A histidine, set between a phenylalanine and a tyrosine along one strand, marks this site on a putative primase from a viral metagenome. The target sequence may represent just one domain of that protein, and the binder is a nanobody (VHH).

Target sequence: MTIMSDYKSIEVQERLAGRYDLRLISRNKNEVLYKCKCPFHKADNGALTLAVMFISDFVHCYQCNYTSDLDTFFERVTAILYSKQTKGAKP

Starting nanobody: QVQLQESGGGLVQAGGSLRLSCAASGRTFSISVMGWFRQAPGKEREFVAAIDAGGDNSYDADSVKGRFAISRDNAKNTVYLQMNSLKPEDTAVYYCAALTVERGYDDDDPKLYWGQGTQVTVSS

The two are predicted to dock like this:
């Protein structure tokens, strides 16, 4: 399932980084590496433990070991955010 | 720093098997996950499989599920890719990669390292 197909585009990378609060670590010809807070576990002190690799199409949390491709990651994160906003009851 | 050395590539007929090895050296204690990627002629590099440092968790790309298996020998700092039921479309240069994480004073520093690649050619 390909929802956002051009992960090698800098414009796409920057839009996703803004939407999901990803911090840029490095950008070169071999890889574009970001990291963020892992949405799948609670890290001590809010540490950023999830690596997002746009060229390799690979996501890995080096604390809880979540691993997936980018499509799966962004689908799951989007579902988490959507469920928090659309429950219809006030939090 | 981490150095990665692949081996085990070669020529094999369709339906056959190969086992690739990737030996890690250097600061291997910092490796969080190791994996395999491949690049066929005229195509972009794609993910194949990955395994965490403890060997407990692994992930395979859909295109190789049921045919390839990644495993790890922690005593040798080596990961393996067992490739079965090979098809001509599996022909590619296979690269080993490792994601390392060094604890910093105020932030962790993830880095990605690559091997030189090993050629796999599957004839029909």
């Amino acid at each position: 399932m390909t929802i956002m197909s051009d992960y090698k585009s800098i414009e796409v990378q920057e839009r996703l980084a803004g939407r999901y609060d990803l911090r840029l670590i490095s950008r070169n010809k071999n890889e574009v590496l970001y990291k963020c807070k892992c949405p799948f576990h609670k890290a001590d002190n809010g540490a950023l433990t999830l690596a997002v690799m746009f060229i390799s199409d690979f996501v890995h949390c080096y604390q809880c070991n979540y691993t997936s491709d980018l499509d799966t990651f962004f689908e799951r994160v989007t579902a988490i955010l959507y469920s928090k906003q659309t429950k219809g009851a006030k939090p | 720093q981490v150095q990665l050395q692949e081996s085990g590539g070669g020529l094999v007929q369709a339906g056959g098997s190969l086992r690739l090895s990737c030996a890690a050296s250097g600061r291997t204690f910092s490796i969080s996950v190791m994996g395999w990627f491949r690049q066929a002629p005229g195509k972009e590099r794609e993910f194949v499989a990955a395994i965490d440092a403890g060997g407990d968790n692994s992930y395979d790309a859909d295109s190789v599920k049921g045919r390839f298996a990644i495993s790890r020998d922690n005593a040798k700092n080596t990961v393996y890719l067992q490739m079965n039921s090979l098809k001509p479309e599996d022909t590619a240069v296979y690269y080993c990669a490792a994601l390392t994480v060094e604890r910093g004073y105020d932030d962790d520093d993830p880095k990605l390292y690559w091997g030189q690649g090993t050629q796999v050619t599957v004839s029909s």

Numbering runs sequentially along each chain, with no antibody scheme applied. All structures and effects on binding are computed, not measured, and reflect how a predictive model judges the interface.

The strand in question carries the target's Phe58, His60 and Tyr62. In the starting design, the nanobody's CDR1 meets His60, CDR2 lies against Asn65, Thr67 and Ser68, and CDR3 covers Leu33, Lys35, Met53 and Tyr62. Framework residues help CDR2 cover Phe58 and add a salt bridge from Glu44 to the target's Lys8. Each round makes a few substitutions in the incumbent, the best design so far, and is compared with it.

## Round 1: V33A and P110I

Together, V33A in CDR1 and P110I in CDR3 are predicted to boost binding. The smaller Ala33 gives up the target's Phe58 but stays against His60, while Ile110 touches the same Leu33, Lys35 and Tyr62 as the proline did. Elsewhere, the binder's Leu99 picks up Phe58 and Tyr59 extends to Asp69 and Thr72, though Asp108 loses a backbone hydrogen bond to Lys35 and Leu112 leaves Met53. Less bulk at position 33 may let the nanobody settle differently. Both substitutions enter the incumbent.

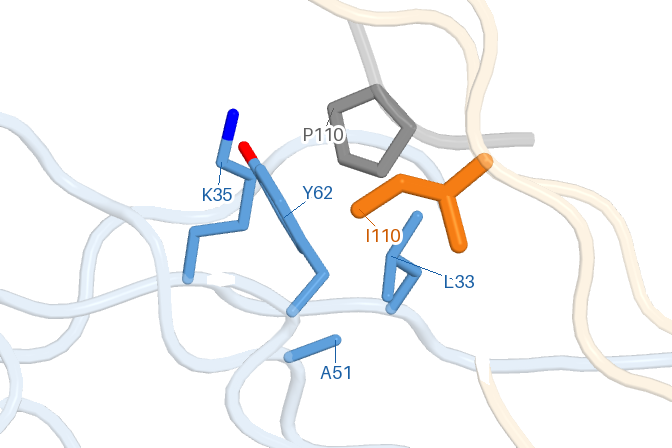
P110I beside the target's Leu33, Lys35, Ala51 and Tyr62, with the old side chain gray, the new one orange and target residues blue. Here and below, any dashes link polar atoms that lie close in one sampled model; the description keeps to bonds found in a majority of the models.

## Round 2: Y59F and L99F

Pairing Y59F in CDR2 with L99F in CDR3 gives a further predicted boost. Phe59 loses the tyrosine's hydrogen bonds to the target's Asp69 and Thr72, yet still rests on both, and on Thr67 and Ser68. Phe99 keeps the leucine's contacts with Met53, Phe58 and His60 and adds Ala51 and Tyr62, while the binder's Leu112 returns to Met53. A broad ring plausibly suits this aromatic, largely nonpolar patch, although the two effects cannot be separated. Both are carried forward.

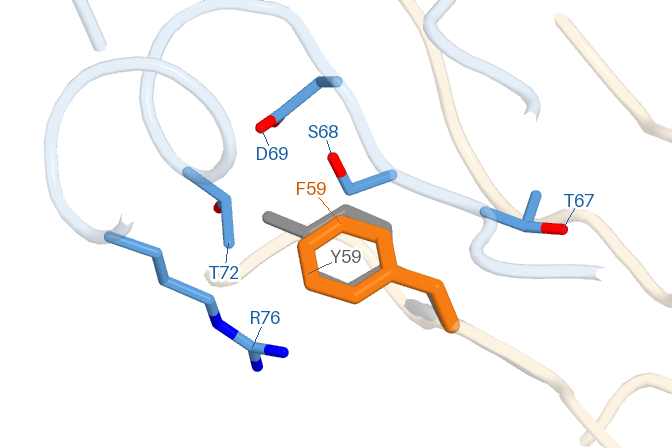
Y59F with the target's Thr67, Ser68, Asp69, Thr72 and Arg76.

## Round 3: R103Y, I110V and K111E

Three CDR3 substitutions, R103Y, I110V and K111E, are predicted to boost binding as a set. Arg103 had no lasting contact, whereas Tyr103 lies against the target's Tyr62. Val110 keeps all three of the isoleucine's partners, and position 111 makes no stable contact with either side chain. The target's Lys35 regains its backbone hydrogen bond with Asp108 and loses a salt bridge with Asp107. The new aromatic contact is one possible source of the gain. All three join the incumbent.

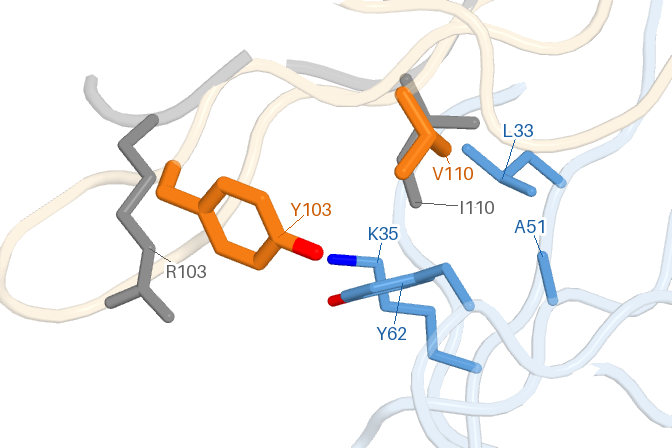
I110V and R103Y near the target's Leu33, Lys35, Ala51 and Tyr62.

## Round 4: A33I and N57E

With A33I in CDR1 and N57E in CDR2, predicted binding diminishes sharply. In the incumbent, Ala33 touches the target's His60 and Asn57 touches Asn65. The variant has no reliable placement, so its contacts cannot be read. Branched bulk beside the histidine or a new charge beside the asparagine could be responsible. Neither is kept.

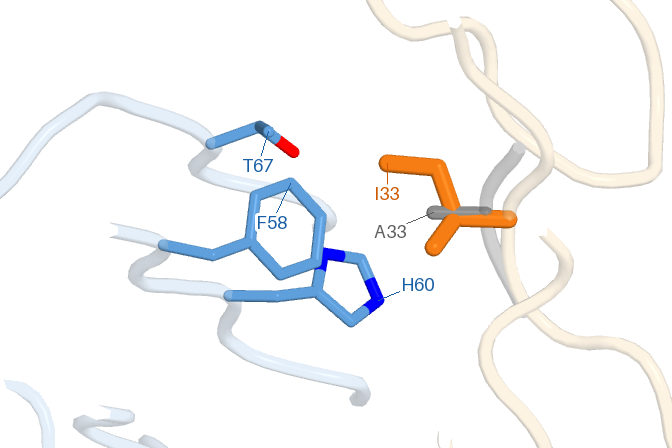
A33I among the target's Phe58, His60 and Thr67.

## Round 5: S32I and F59I

S32I in CDR1, combined with F59I, is predicted to diminish binding greatly. No convincing complex emerges. Isoleucine cannot make Ser32's hydrogen bond to the target's His60, and it is probably a poor stand-in for the flat ring that spans Thr67, Ser68, Asp69 and Thr72. The incumbent stands.

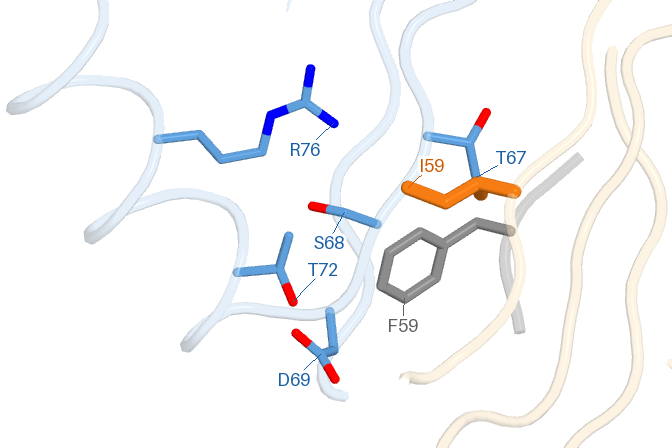
F59I against the target's Thr67, Ser68, Asp69, Thr72 and Arg76.

## Round 6: S32A, D108S and V110Y

The combination of S32A, D108S and V110Y brings a large predicted loss of binding. The pose becomes uncertain, leaving only the old contacts as a guide. Alanine lacks the hydroxyl that bonds to the target's His60, serine shortens an aspartate that hydrogen-bonds to Tyr62, and tyrosine may overfill Val110's space between Leu33, Lys35 and Tyr62. All three are dropped.

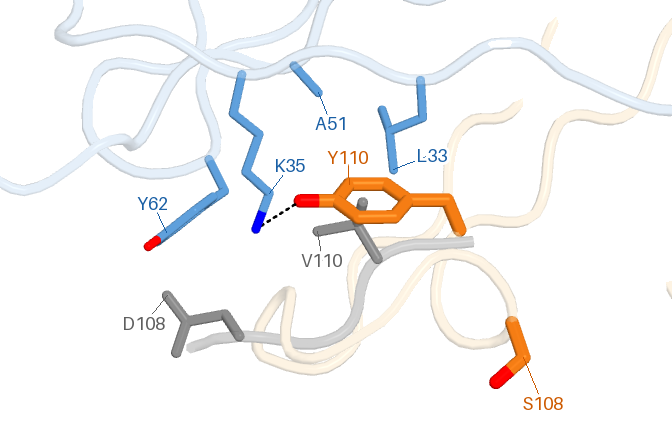
V110Y and D108S beside the target's Leu33, Lys35, Ala51 and Tyr62.

## Round 7: F59M and L112Y

F59M and the CDR3 substitution L112Y are predicted to diminish binding substantially. Met59 holds the target's Thr67, Ser68 and Asp69 but falls short of Thr72. Tyr112 keeps Met53 and adds Phe58, while the binder's Phe99 loses Phe58 and Asn57 loses Asn65. The new ring may simply be taking over a contact that Phe99 already supplied. Asp107 recovers its salt bridge to Lys35, but the variant is set aside.

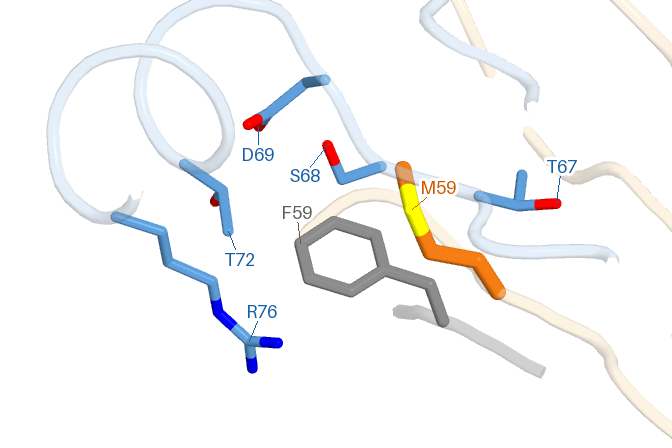
F59M alongside the target's Thr67, Ser68, Asp69, Thr72 and Arg76.

## Round 8: S32L and V101L

Two leucines, from S32L in CDR1 and V101L in CDR3, diminish predicted binding by a wide margin. The nanobody cannot be placed with confidence. Leu32 has no way to hydrogen-bond to the target's His60, and Leu101 lengthens a side chain that already reached Tyr62, so lost polarity and crowding are both candidates. The incumbent is unchanged.

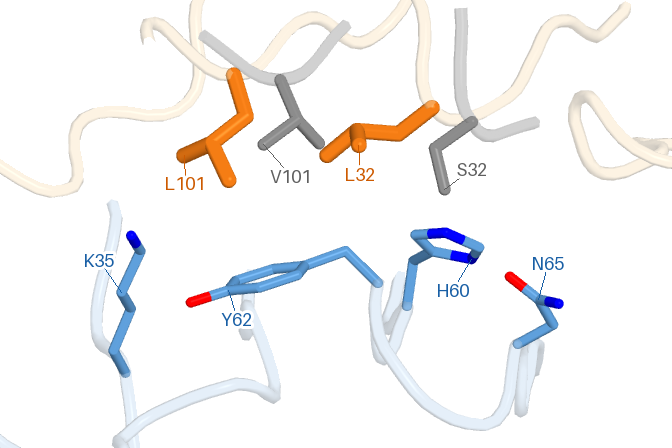
S32L and V101L with the target's Lys35, His60, Tyr62 and Asn65.

## Round 9: A33V and L112F

When A33V is joined by L112F, binding is predicted to diminish steeply. Both enlarge existing contacts, Ala33 on the target's His60 and Leu112 on Met53, and no trustworthy pose results. The starting design accommodated Val33, so any difficulty with valine probably depends on the surrounding residues. Neither substitution is adopted.

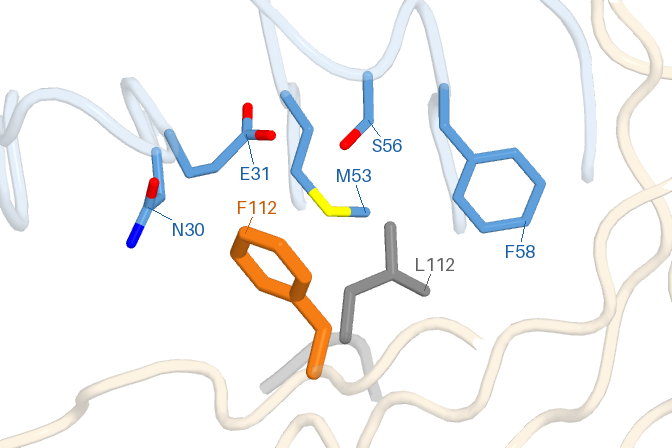
L112F near the target's Asn30, Glu31, Met53, Ser56 and Phe58.

## Round 10: D52N and L112F

D52N in CDR2 together with L112F is predicted to diminish binding. Asn52 still touches the target's Asn65 but lacks the aspartate's hydrogen bond, and the binder's Asn57 trades its packing there for a hydrogen bond to the Asn65 backbone. Phe112 spreads from Met53 onto Ser56 and Phe58, while Asp108's backbone hydrogen bond and Val110's contact with Lys35 both disappear. The larger ring may pull CDR3 away from that lysine. The incumbent remains.

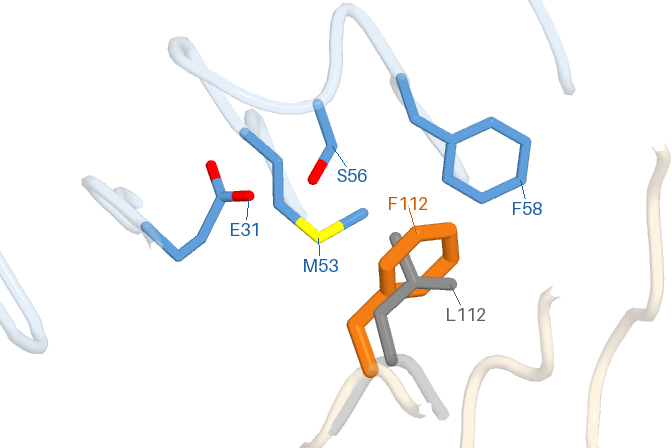
L112F with the target's Glu31, Met53, Ser56 and Phe58.

## Round 11: F59Y and L112F

A large predicted drop in binding follows F59Y with L112F. Tyr59 restores hydrogen bonds to the target's Asp69 and Thr72 but packs against only Ser68 and Asp69, and the binder's Asn57 leaves Asn65. Phe112 adds Phe58 to Met53, and the same two CDR3 contacts with Lys35 vanish as in round 10. The added hydrogen bonds apparently do not make up for the lost contacts, and the pair is discarded.

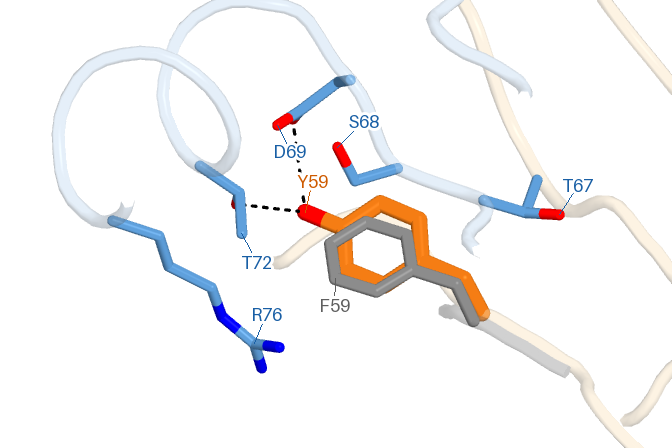
F59Y facing the target's Thr67, Ser68, Asp69, Thr72 and Arg76.

## Round 12: S32E, F59L and V101I

Taken together, S32E, F59L and V101I are predicted to diminish binding severely. There is no dependable pose to inspect. Glutamate puts a longer, charged group where serine bonded to the target's His60, leucine removes the ring over Thr67 and its neighbours, and isoleucine adds bulk at Tyr62. Any of these could contribute, and none is retained.

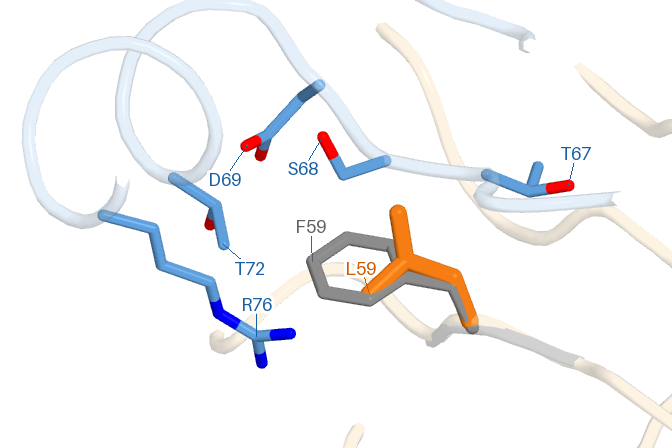
F59L, with the variant laid onto the earlier design's pose, beside the target's Thr67, Ser68, Asp69, Thr72 and Arg76.

## Round 13: A50L, F59N and V110T

Predicted binding diminishes heavily with A50L and F59N in CDR2 plus V110T. The modelled complex is too uncertain to interpret. Ala50 already touches the target's Phe58, so leucine may not fit. Asparagine replaces a broad ring with a small amide, and threonine brings a hydroxyl to the contact with the target's Leu33, Lys35 and Tyr62. The incumbent holds.

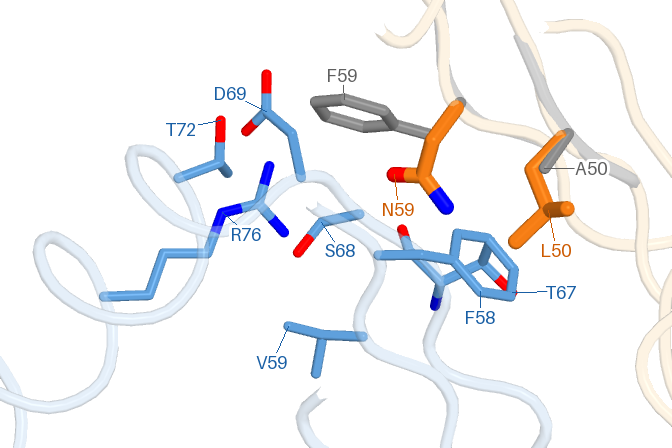
F59N and A50L, with the variant superposed on the earlier design's pose, near the target's Phe58, Val59, Thr67, Ser68, Asp69, Thr72 and Arg76.

## Round 14: A33Q and D108V

A33Q with D108V is predicted to diminish binding greatly. No pose is well supported. Glutamine needs much more room than alanine beside the target's His60. Valine cannot reproduce the aspartate side chain's hydrogen bonding near Tyr62, and it might also disturb the backbone bond to Lys35. Both are left behind.

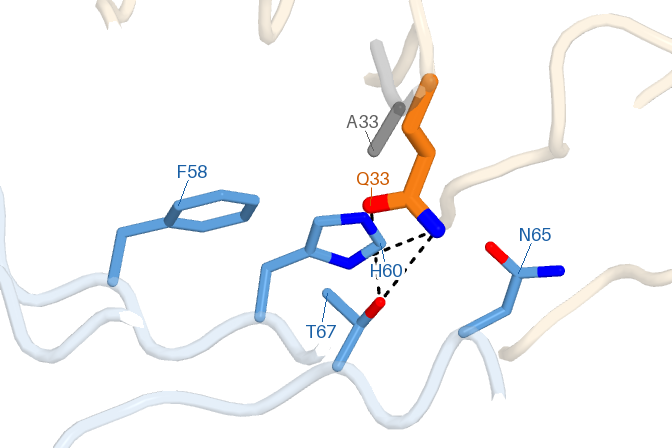
A33Q amid the target's Phe58, His60, Asn65 and Thr67.

## Round 15: F59Y, F99L and V110P

Restoring three starting residues through F59Y, F99L and V110P diminishes predicted binding sharply. Tyr59 hydrogen-bonds to the target's Asp69 but misses Thr72. Leu99 keeps only Met53 and His60, giving up Ala51, Phe58 and Tyr62, and Pro110 also loses Tyr62. Thinner coverage of the target's aromatic rings is a likely cost, despite the return of Asp107's salt bridge to Lys35. The incumbent keeps its place.

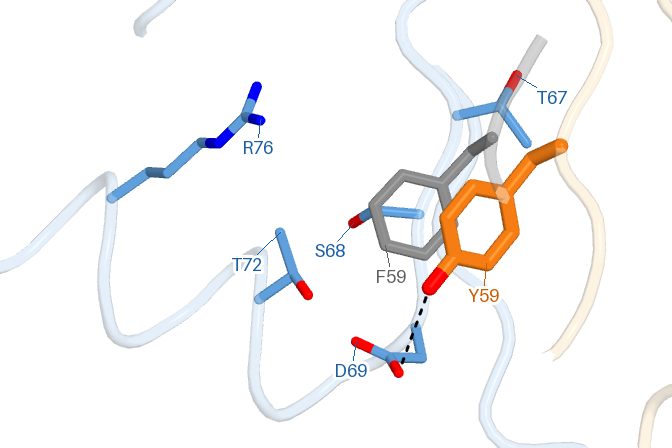
F59Y next to the target's Thr67, Ser68, Asp69, Thr72 and Arg76.

## Round 16: S32G, N57G and F59L

For S32G, N57G and F59L, the prediction is greatly diminished binding. The glycines make no lasting contact where serine met the target's His60 and asparagine met Asn65, and Leu59 touches only Ser68. The binder's Asp52 loses its hydrogen bond to Asn65, and in the framework Glu44 and Phe47 no longer pack against Lys8 and Phe58. Although Asp107 pairs with Lys35 again, the interface seems to loosen well beyond the changed positions. None is carried forward.

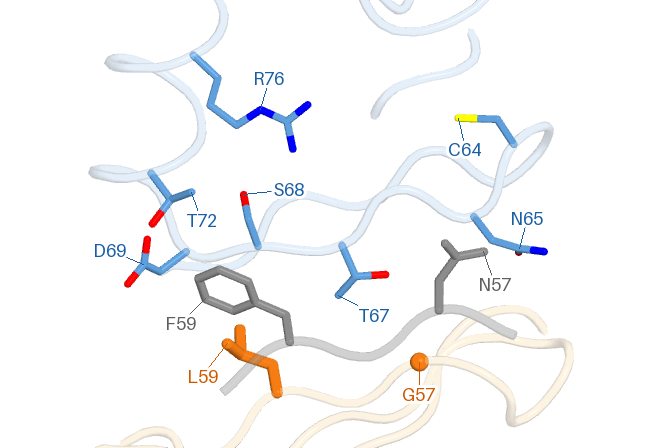
F59L and N57G with the target's Cys64, Asn65, Thr67, Ser68, Asp69, Thr72 and Arg76.

## Round 17: A33L and A50S

Replacing two alanines, by A33L and A50S, is predicted to diminish binding substantially. Leu33 reaches the target's Phe58 as well as His60, while Ser50 only grazes Phe58 and Thr67. The binder's Ser32 loses its hydrogen bond to His60, and Asp52 and Asn57 stop packing against Asn65, though the Asp107 salt bridge to Lys35 reappears. The leucine may be wedging its neighbours off the surface. Both alanines stay.

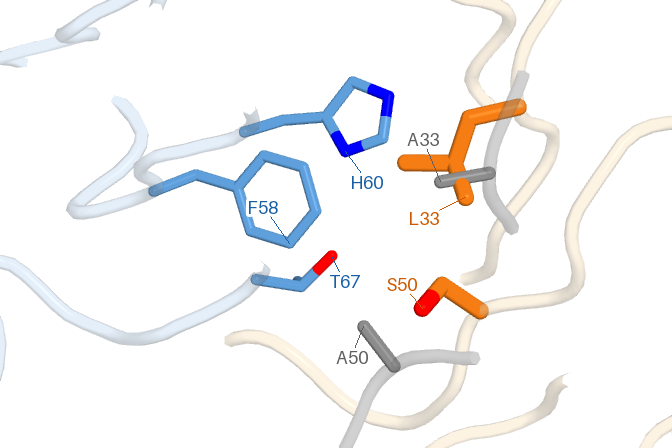
A33L and A50S around the target's Phe58, His60 and Thr67.

## Round 18: F59L, F99M and L112V

F59L, F99M and L112V together cause a steep predicted fall in binding. Leu59 retains just the target's Thr67 and Ser68. Met99 keeps Ala51 and His60 but loses Met53, Phe58 and Tyr62, and the binder's Ser32 no longer bonds to His60. Val112 still touches Met53, so the contacts point more toward the two missing rings. The incumbent carries on.

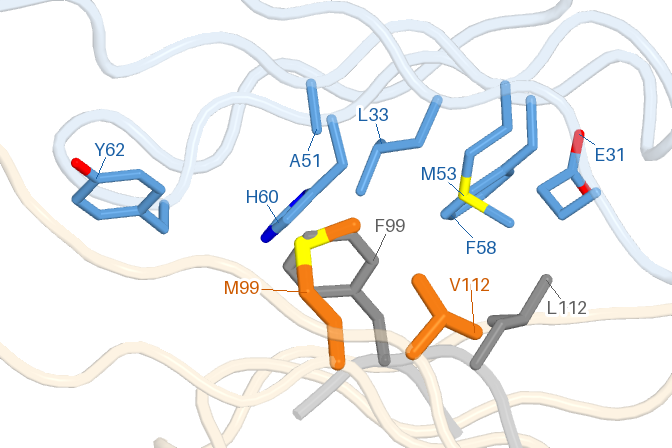
F99M and L112V over the target's Glu31, Leu33, Ala51, Met53, Phe58, His60 and Tyr62.

## Round 19: F59L and Y103Q

Binding is predicted to diminish greatly under F59L and Y103Q. Leu59 is reduced to the target's Ser68, and Gln103 does not keep the tyrosine's contact with Tyr62. At the target's Asn65, both the hydrogen bond from Asp52 and the contact from Asn57 are lost, suggesting that the ring at position 59 helps seat the rest of CDR2. Neither substitution is kept.

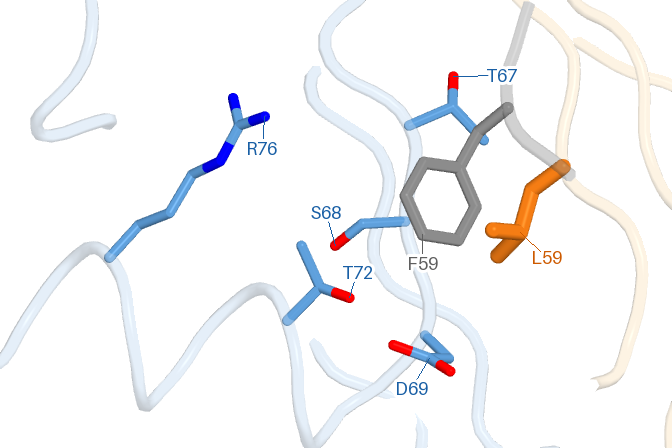
F59L by the target's Thr67, Ser68, Asp69, Thr72 and Arg76.

## What the target favors

The best design overall is the incumbent from round 3, which differs from the start by V33A, Y59F, L99F, R103Y, P110V and K111E. Its interface is modelled with confidence, and it is predicted to bind far better than the starting nanobody.

Final nanobody: QVQLQESGGGLVQAGGSLRLSCAASGRTFSISAMGWFRQAPGKEREFVAAIDAGGDNSFDADSVKGRFAISRDNAKNTVYLQMNSLKPEDTAVYYCAAFTVEYGYDDDDVELYWGQGTQVTVSS

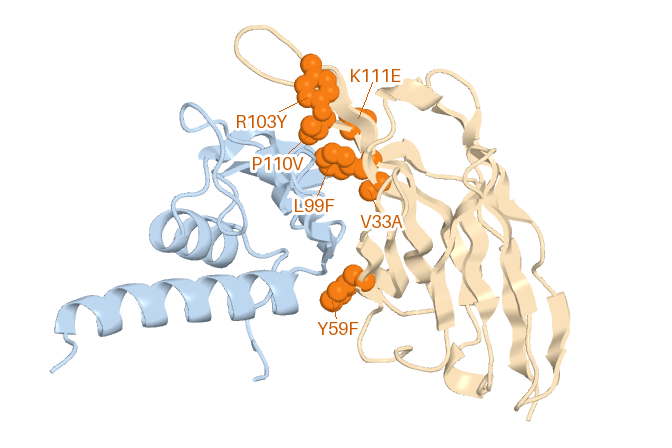
The final complex, with the target pale blue, the binder pale orange and side chains that differ from the start shown as orange spheres.

No round changes a single position alone, so these preferences are inferred from combinations. The predictions favor aromatic side chains on the binder at three places: Phe99 across the target's Ala51, Met53, Phe58, His60 and Tyr62, Phe59 over Thr67, Ser68, Asp69 and Thr72, and Tyr103 against Tyr62. They favor small binder residues near His60 and Phe58, with Ser32 supplying a hydrogen bond and Ala33 and Ala50 lying close. Modest aliphatic side chains suit the rest of CDR3, with Val101 on Tyr62, Val110 on the target's Leu33, Lys35 and Tyr62, and Leu112 on Met53.

Around this core, the favored design keeps Asp52 and Asn57 at the target's Asn65, Asp108 at Lys35 and Tyr62, and the framework contacts with Phe58 and Lys8. The predictions disfavor variants that add bulk at binder positions 32, 33 or 50, put a ring at 110 or 112, or remove one from 59, 99 or 103. They also give little reason to pursue hydrogen bonds from Tyr59 or the Asp107 salt bridge to Lys35 at the expense of close packing over the target's strands.